Mutating a minibinder against YbeY

A phenylalanine on a loop, with a proline beside it, marks this site on YbeY, an endoribonuclease from Gammaproteobacteria. The binder is a 79-residue minibinder. All structures and binding effects here are computed, not measured.

Target sequence: MNLQVDIKIDVEDKMAMNLVDMKLWLRRAFEASDYKNDAEVSVRVVDEVEIRRLNREFRHQDKITNILSFPAGFIEGFPNNCMMHLGDIIICSEILFREAIEQNKLISEHWAHILVHGMLHLLGFNHTNDAEAVTMENLEIEILTGYGLKNPYEESL

Starting binder: GMTKEEKEKEKIKKQLEKILEKLEKELKELIKILAKLKKNDDDDDDENDKAIAFLYYKIYQLNRSIKFIKRQIEGMGEE

At the start, the binder's first helix lies against the target loop carrying Phe78 and Pro79. Its second helix runs from target His60, past Phe58 and Phe70, to the strand residues Asp88 and Glu40. Every trial mutates the working design, the best binder so far.

1. Q: How would leucine 16 to phenylalanine, tyrosine 56 to tryptophan, arginine 64 to lysine and arginine 71 to lysine change the interaction? A: They would greatly weaken it, by prediction. The larger side chains at 16 and 56 reach no new partners. Lysine 64 keeps the salt bridge to target Asp88 but loses the hydrogen bond to Ser42, and lysine 71 lets go of target Glu40. Keeping the charge does not preserve arginine's reach.

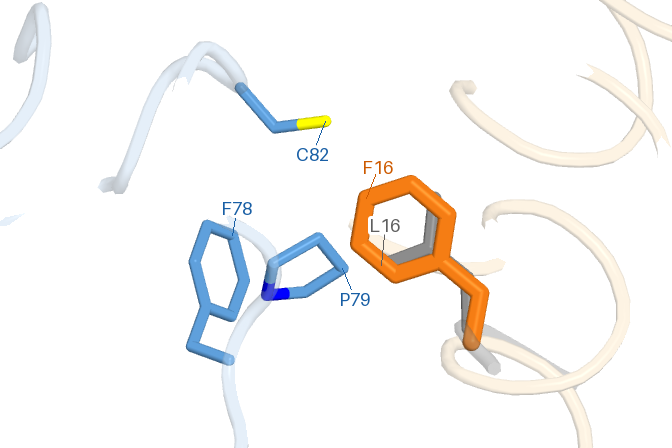
Leucine 16 to phenylalanine beside target Phe78, Pro79 and Cys82, with the old side chain gray, the new one orange and the target blue. In every panel, a dashed line is a polar contact in that particular model; the text counts only contacts that most of the models share.

2. Q: Do alanine 53 to valine, tyrosine 57 to histidine, tyrosine 60 to arginine and arginine 71 to leucine weaken or strengthen binding? A: They weaken predicted binding. Valine touches more of the target and arginine 60 pairs with target Asp88, but positions 57 and 60 each lose one of the target's two rings, Phe58 and Phe70. The bridge to target Glu40 also goes. Lost aromatic packing may outweigh the gains.

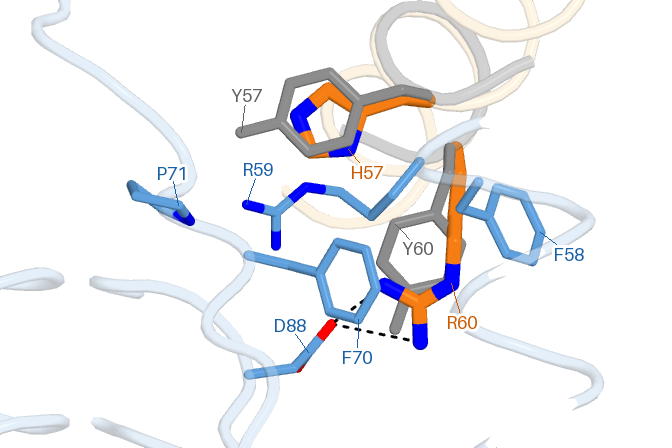
Tyrosine 60 to arginine and tyrosine 57 to histidine, near target Phe58, Phe70 and Asp88.

3. Q: Would isoleucine 12 to aspartate and isoleucine 69 to proline count as affinity-maturing? A: No, they erode predicted affinity. Aspartate puts a charge against nonpolar target Pro79, while proline nearly loses target Phe78 and may strain the second helix.

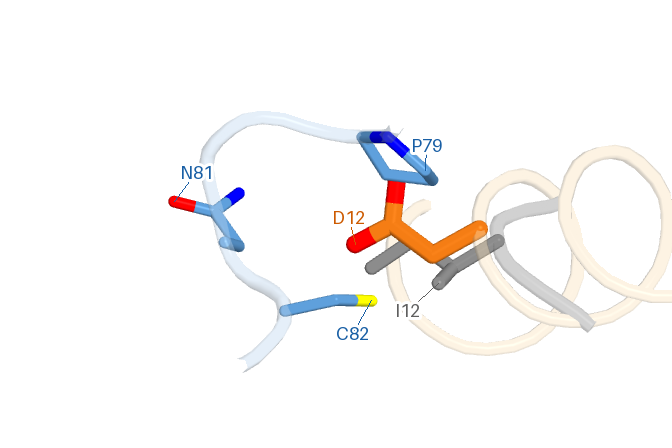
Isoleucine 12 to aspartate, near target Pro79, Asn81 and Cys82.

4. Q: How would leucine 16 to methionine, isoleucine 19 to valine, arginine 64 to lysine and glutamine 72 to valine affect the interaction? A: It is expected to weaken sharply. Methionine keeps leucine's partners, but the shorter valine 19 slips off target Ile75. Lysine again misses target Ser42, and valine 72 gives up target Met83. No single loss can be blamed.

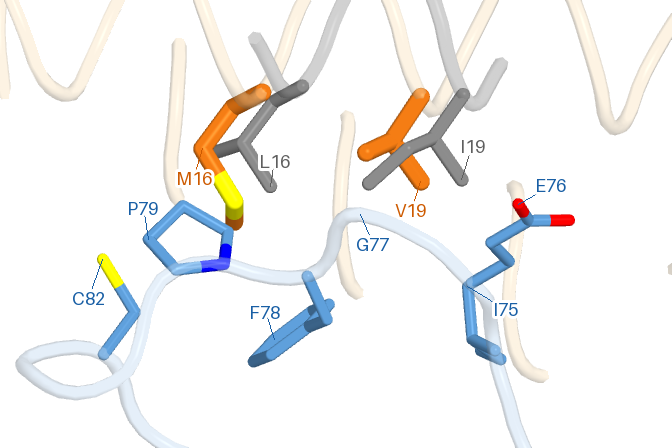
Isoleucine 19 to valine and leucine 16 to methionine, near target Ile75, Phe78 and Pro79.

5. Q: Do isoleucine 12 to methionine, isoleucine 19 to phenylalanine, aspartate 46 to asparagine and phenylalanine 68 to tyrosine loosen or tighten binding? A: They loosen predicted binding severely. The binder cannot be placed reliably, so contacts offer no explanation. A ring at 19 might crowd target Ile75 and Phe78.

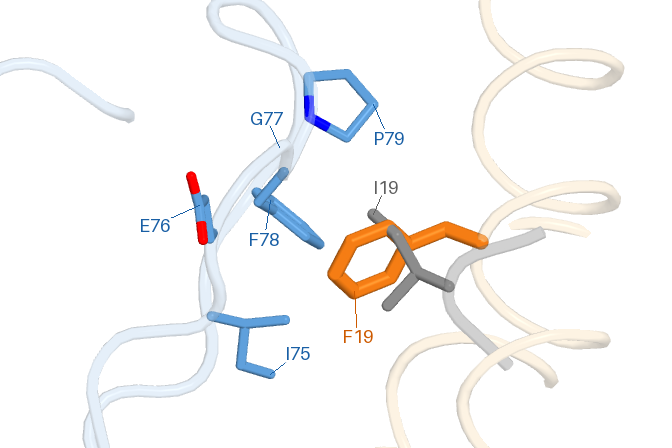
Isoleucine 19 to phenylalanine, near target Ile75 and Phe78.

6. Q: Would leucine 16 to glutamine and arginine 64 to glutamine mature affinity? A: No, modelled affinity falls. Polar glutamine 16 keeps target Pro79 but loses Phe78 and Cys82, probably a poor match for this greasy loop. Glutamine 64 trades the salt bridge to target Asp88 for a hydrogen bond.

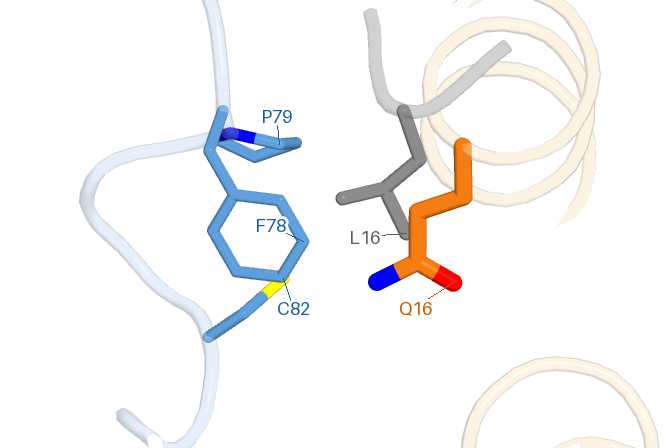
Leucine 16 to glutamine, near target Phe78, Pro79 and Cys82.

7. Q: What would aspartate 49 to glutamine, glutamine 61 to glutamate, serine 65 to glutamate and arginine 71 to alanine do to the interaction? A: They are predicted to weaken it. Glutamate 65 gains a hydrogen bond to the backbone of target Gly73. However, glutamate 61 loses its bond to target Pro71 and sits near Asp88, where repulsion is plausible. Alanine cannot reach target Glu40.

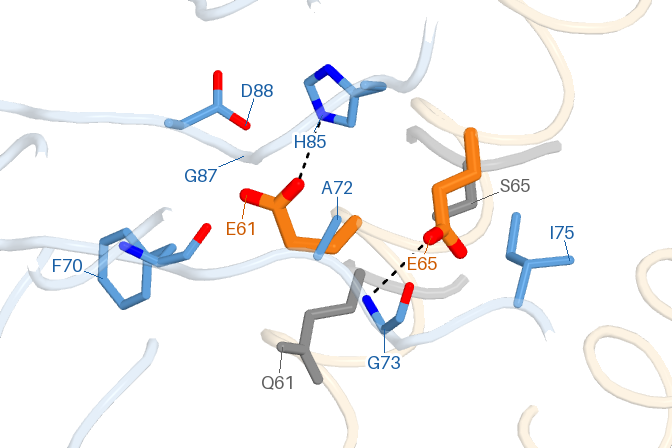
Glutamine 61 to glutamate and serine 65 to glutamate, near target Gly73, His85 and Asp88.

8. Q: Do tyrosine 57 to histidine and phenylalanine 68 to glutamate weaken or strengthen binding? A: Neither; predicted binding is about steady, and the working design stays. Histidine loses target Phe58 but bonds to the Pro71 backbone, perhaps compensating. Glutamate brings a like charge near target Glu40, and binder Arg71 loses its bridge there, suggesting that this bridge is dispensable.

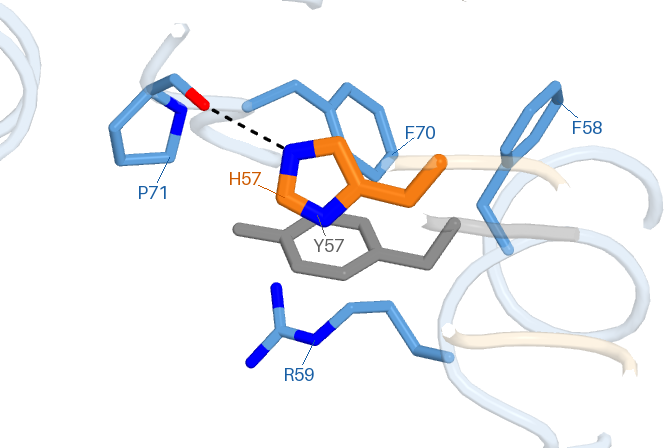
Tyrosine 57 to histidine, near target Phe58, Phe70 and Pro71.

9. Q: Would isoleucine 19 to tyrosine and isoleucine 69 to tryptophan be affinity-maturing? A: No, computed affinity drops steeply, and no dependable bound arrangement emerges. Both isoleucines rest on target Phe78, so two bulky rings may overfill that space.

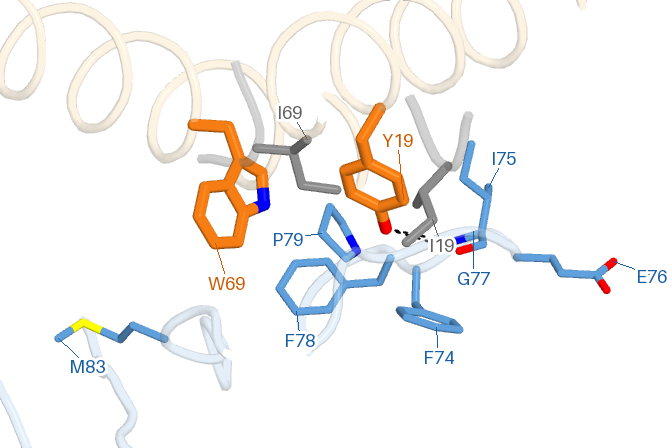
Isoleucine 19 to tyrosine and isoleucine 69 to tryptophan, near target Ile75 and Phe78.

10. Q: How would leucine 16 to methionine, glutamine 61 to tryptophan, arginine 64 to histidine and arginine 71 to lysine change the interaction? A: The prediction is a much weaker one. The binder's position is too uncertain to read contacts. Tryptophan might not fit where glutamine bonds to the target Pro71 backbone.

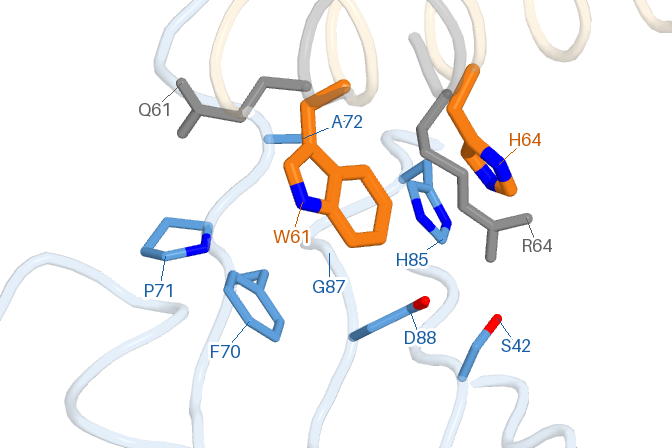
Glutamine 61 to tryptophan and arginine 64 to histidine, near target Ser42, Pro71 and Asp88.

11. Q: Do lysine 22 to arginine, aspartate 49 to glycine, tyrosine 56 to glutamine and serine 65 to lysine weaken or strengthen binding? A: They strengthen predicted binding, and all four enter the working design. Arginine 22, glutamine 56 and lysine 65 hydrogen-bond to the backbones of target Glu76, Glu57 and Phe74, respectively. Lysine also lies against target Gly73 and Ile75, while glycine largely releases His60. Long polar side chains reaching exposed backbone plausibly explain the gain, though none is tested alone.

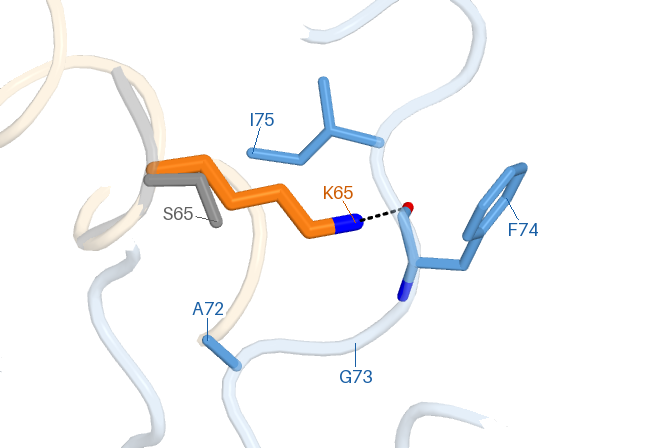
Serine 65 to lysine, near target Gly73, Phe74 and Ile75.

12. Q: Would leucine 16 to phenylalanine and arginine 64 to glutamine mature affinity? A: No, predicted affinity stays roughly flat, and neither is kept. Phenylalanine holds target Phe78 and Pro79 and adds Cys82, while glutamine only grazes Asp88. Either that salt bridge is expendable here or the extra packing offsets its loss.

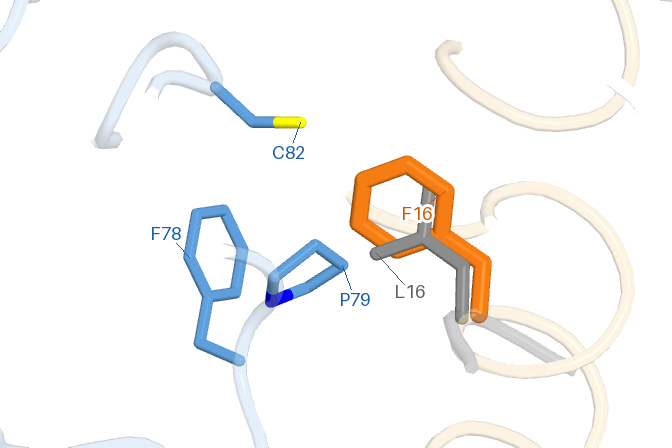
Leucine 16 to phenylalanine, near target Phe78, Pro79 and Cys82.

13. Q: How would aspartate 46 to leucine, lysine 50 to glutamine, tyrosine 57 to methionine and arginine 64 to tyrosine alter the interaction? A: They would weaken it greatly, as modelled. Leucine cannot hydrogen-bond to target His60, methionine drops the bond to the Pro71 backbone, and tyrosine 64 leaves Asp88 for His85. These polar losses may add up.

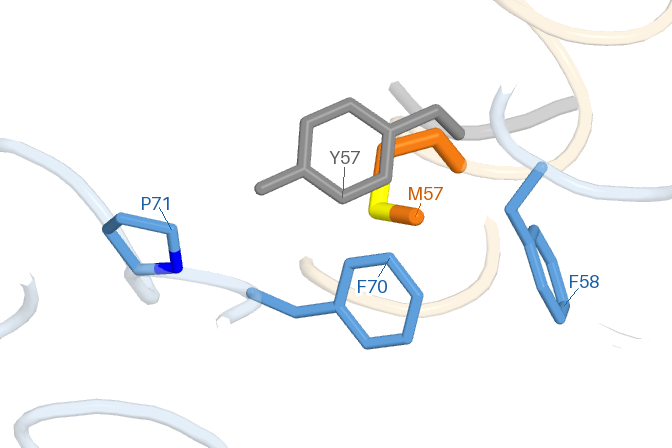
Tyrosine 57 to methionine, near target Phe58, Phe70 and Pro71.

14. Q: Do glutamate 8 to asparagine, tyrosine 60 to glutamine, arginine 64 to asparagine and phenylalanine 68 to leucine hurt or help binding? A: They hurt predicted binding. Glutamine 60 loses target Phe70 and Asp88, asparagine 64 also leaves Asp88, and leucine misses Phe78. The smaller side chains seem to leave the middle of the interface underfilled.

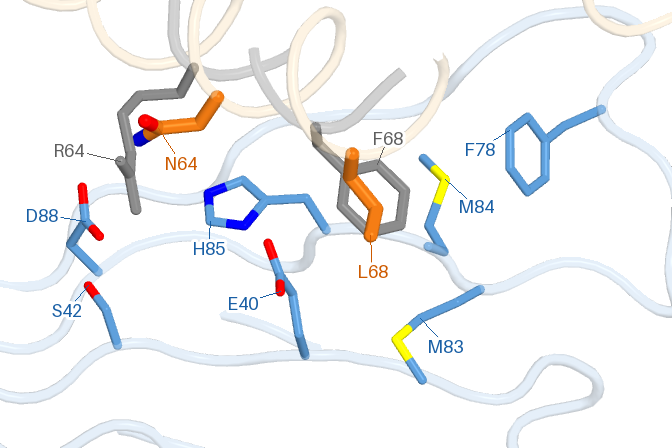
Phenylalanine 68 to leucine and arginine 64 to asparagine, near target Phe78, His85 and Asp88.

15. Q: Would arginine 22 to lysine, aspartate 46 to serine, arginine 64 to tyrosine and phenylalanine 68 to leucine be affinity-maturing? A: No, they badly erode expected affinity. Links to target Glu76, His60 and Asp88 fade, and leucine covers less surface. Tyrosine 64 bonds to target Glu40, but the unchanged binder Tyr60 comes off Phe58 and Phe70, suggesting wider disruption.

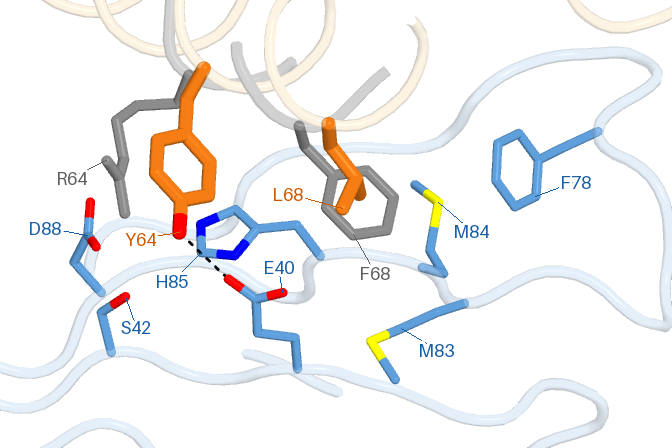
Phenylalanine 68 to leucine and arginine 64 to tyrosine, near target Glu40, His85 and Asp88.

16. Q: How would lysine 9 to arginine, lysine 65 to glutamine, phenylalanine 68 to histidine and glutamate 74 to lysine change the interaction? A: They likely wouldn't change the modelled interaction, and none is kept. Positions 9 and 74 make no lasting contact. Glutamine bonds to the backbone of target Ala72 instead of Phe74, and histidine trades some packing for a bond to the Met83 backbone. The exchanges apparently balance.

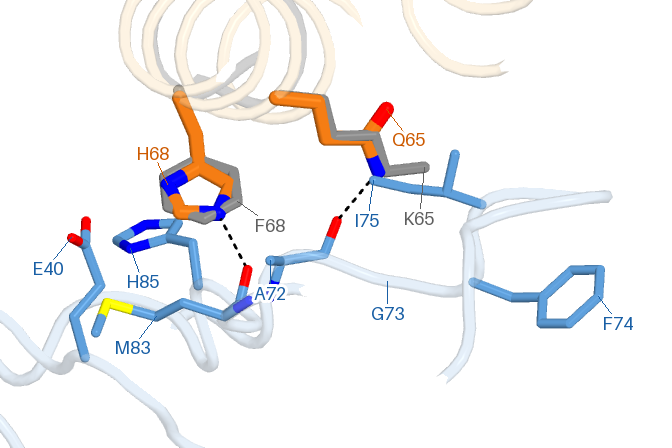
Phenylalanine 68 to histidine and lysine 65 to glutamine, near target Ala72, Met83 and His85.

17. Q: Do isoleucine 12 to arginine, lysine 50 to arginine, tyrosine 60 to arginine and phenylalanine 68 to methionine weaken or strengthen binding? A: They weaken computed binding. Position 12 leaves target Pro79, and methionine loses Glu40 and Met83. As in trial 2, arginine 60 pairs with target Asp88 but misses Phe70, so charge seems a poor substitute for the ring.

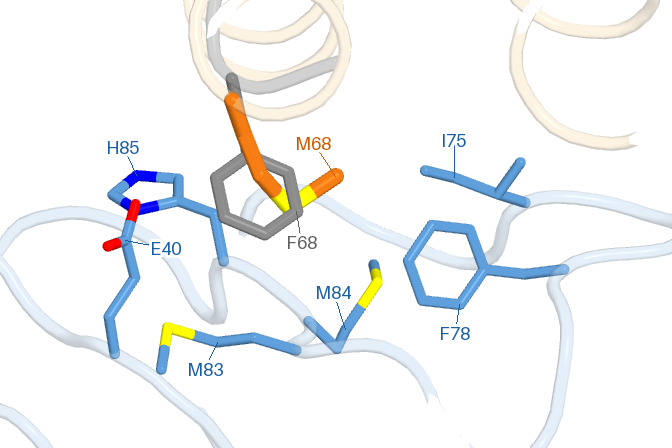
Phenylalanine 68 to methionine, near target Phe78, Met84 and His85.

18. Q: Would glutamate 8 to methionine, aspartate 46 to threonine, glutamine 56 to valine and tyrosine 60 to lysine mature affinity? A: No, predicted affinity falls sharply. Threonine loses target His60, valine cannot bond to the Glu57 backbone, and lysine keeps Phe58 but neither Phe70 nor Asp88. Three hydrogen bonds along the second helix vanish together, a likely cause.

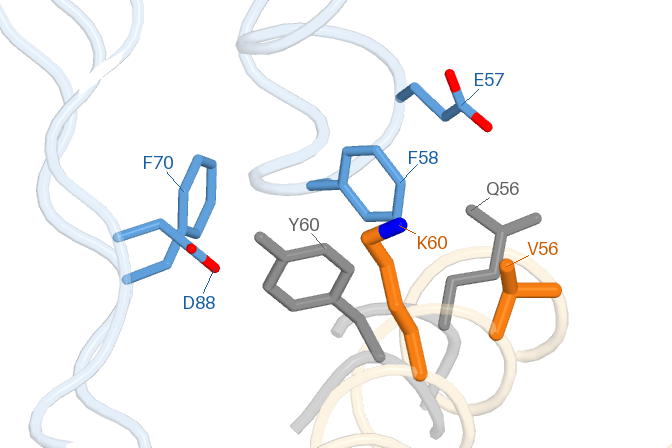
Tyrosine 60 to lysine and glutamine 56 to valine, near target Glu57, Phe58, Phe70 and Asp88.

19. Q: How would tyrosine 57 to phenylalanine and glutamine 72 to leucine change the interaction? A: They are predicted to strengthen it, and both are kept. Phenylalanine still rests on target Phe58 and Phe70, though the bond to Pro71 goes. Glutamine 72 only brushed the target in the working design, whereas leucine settles against target Phe78. That added nonpolar contact may explain the gain, but the mutations are not separated.

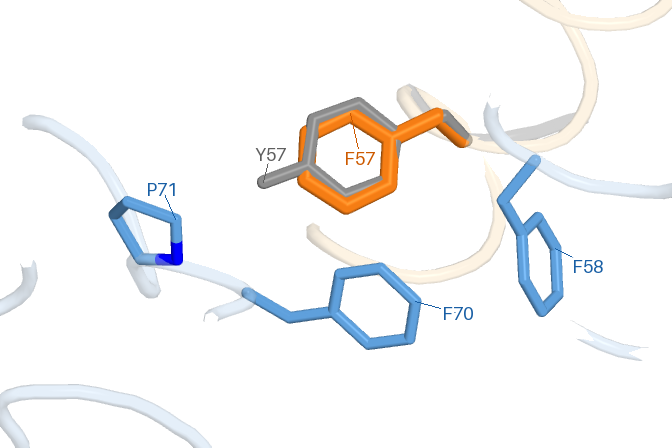
Tyrosine 57 to phenylalanine, near target Phe58, Phe70 and Pro71.

The best design overall combines the mutations of trials 11 and 19, and its predicted interface is confident.

Final binder: GMTKEEKEKEKIKKQLEKILERLEKELKELIKILAKLKKNDDDDDDENGKAIAFLQFKIYQLNRKIKFIKRLIEGMGEE

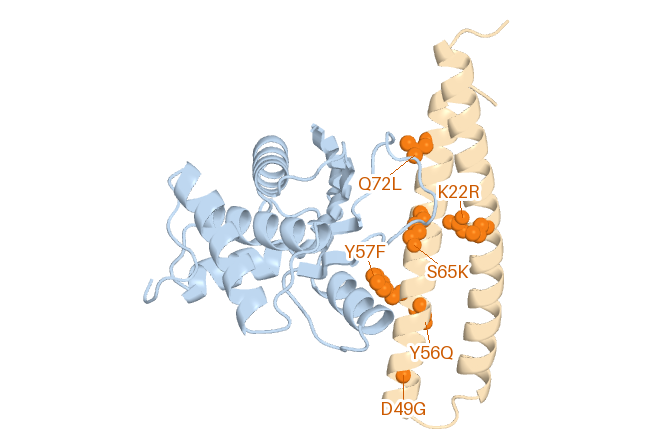
The final complex, with the target pale blue, the binder pale orange and side chains that differ from the start as orange spheres.

So what does this target want? The predictions favor two nonpolar patches, though every trial bundles mutations and single positions remain inferences. The target loop around Phe78 and Pro79 suits aliphatic side chains at binder positions 12, 16, 19 and 72, with phenylalanine tolerated at 16. Target Phe58 and Phe70 suit rings at binder 57 and 60, especially a tyrosine at 60 that also bonds to target Asp88.

Around these patches, the predictions favor long polar side chains at binder 22, 56, 61 and 65 that reach target backbone, and aspartate at 46 for target His60. Binder Arg64, Phe68 and Arg71 are reasonable to keep, although the contacts of each can be lost in some combinations at little predicted cost. They disfavor bulky rings at 19, proline at 69, polar residues at 12 or 16, an acid at 61 near target Asp88, and replacing binder Asp46 or Tyr60.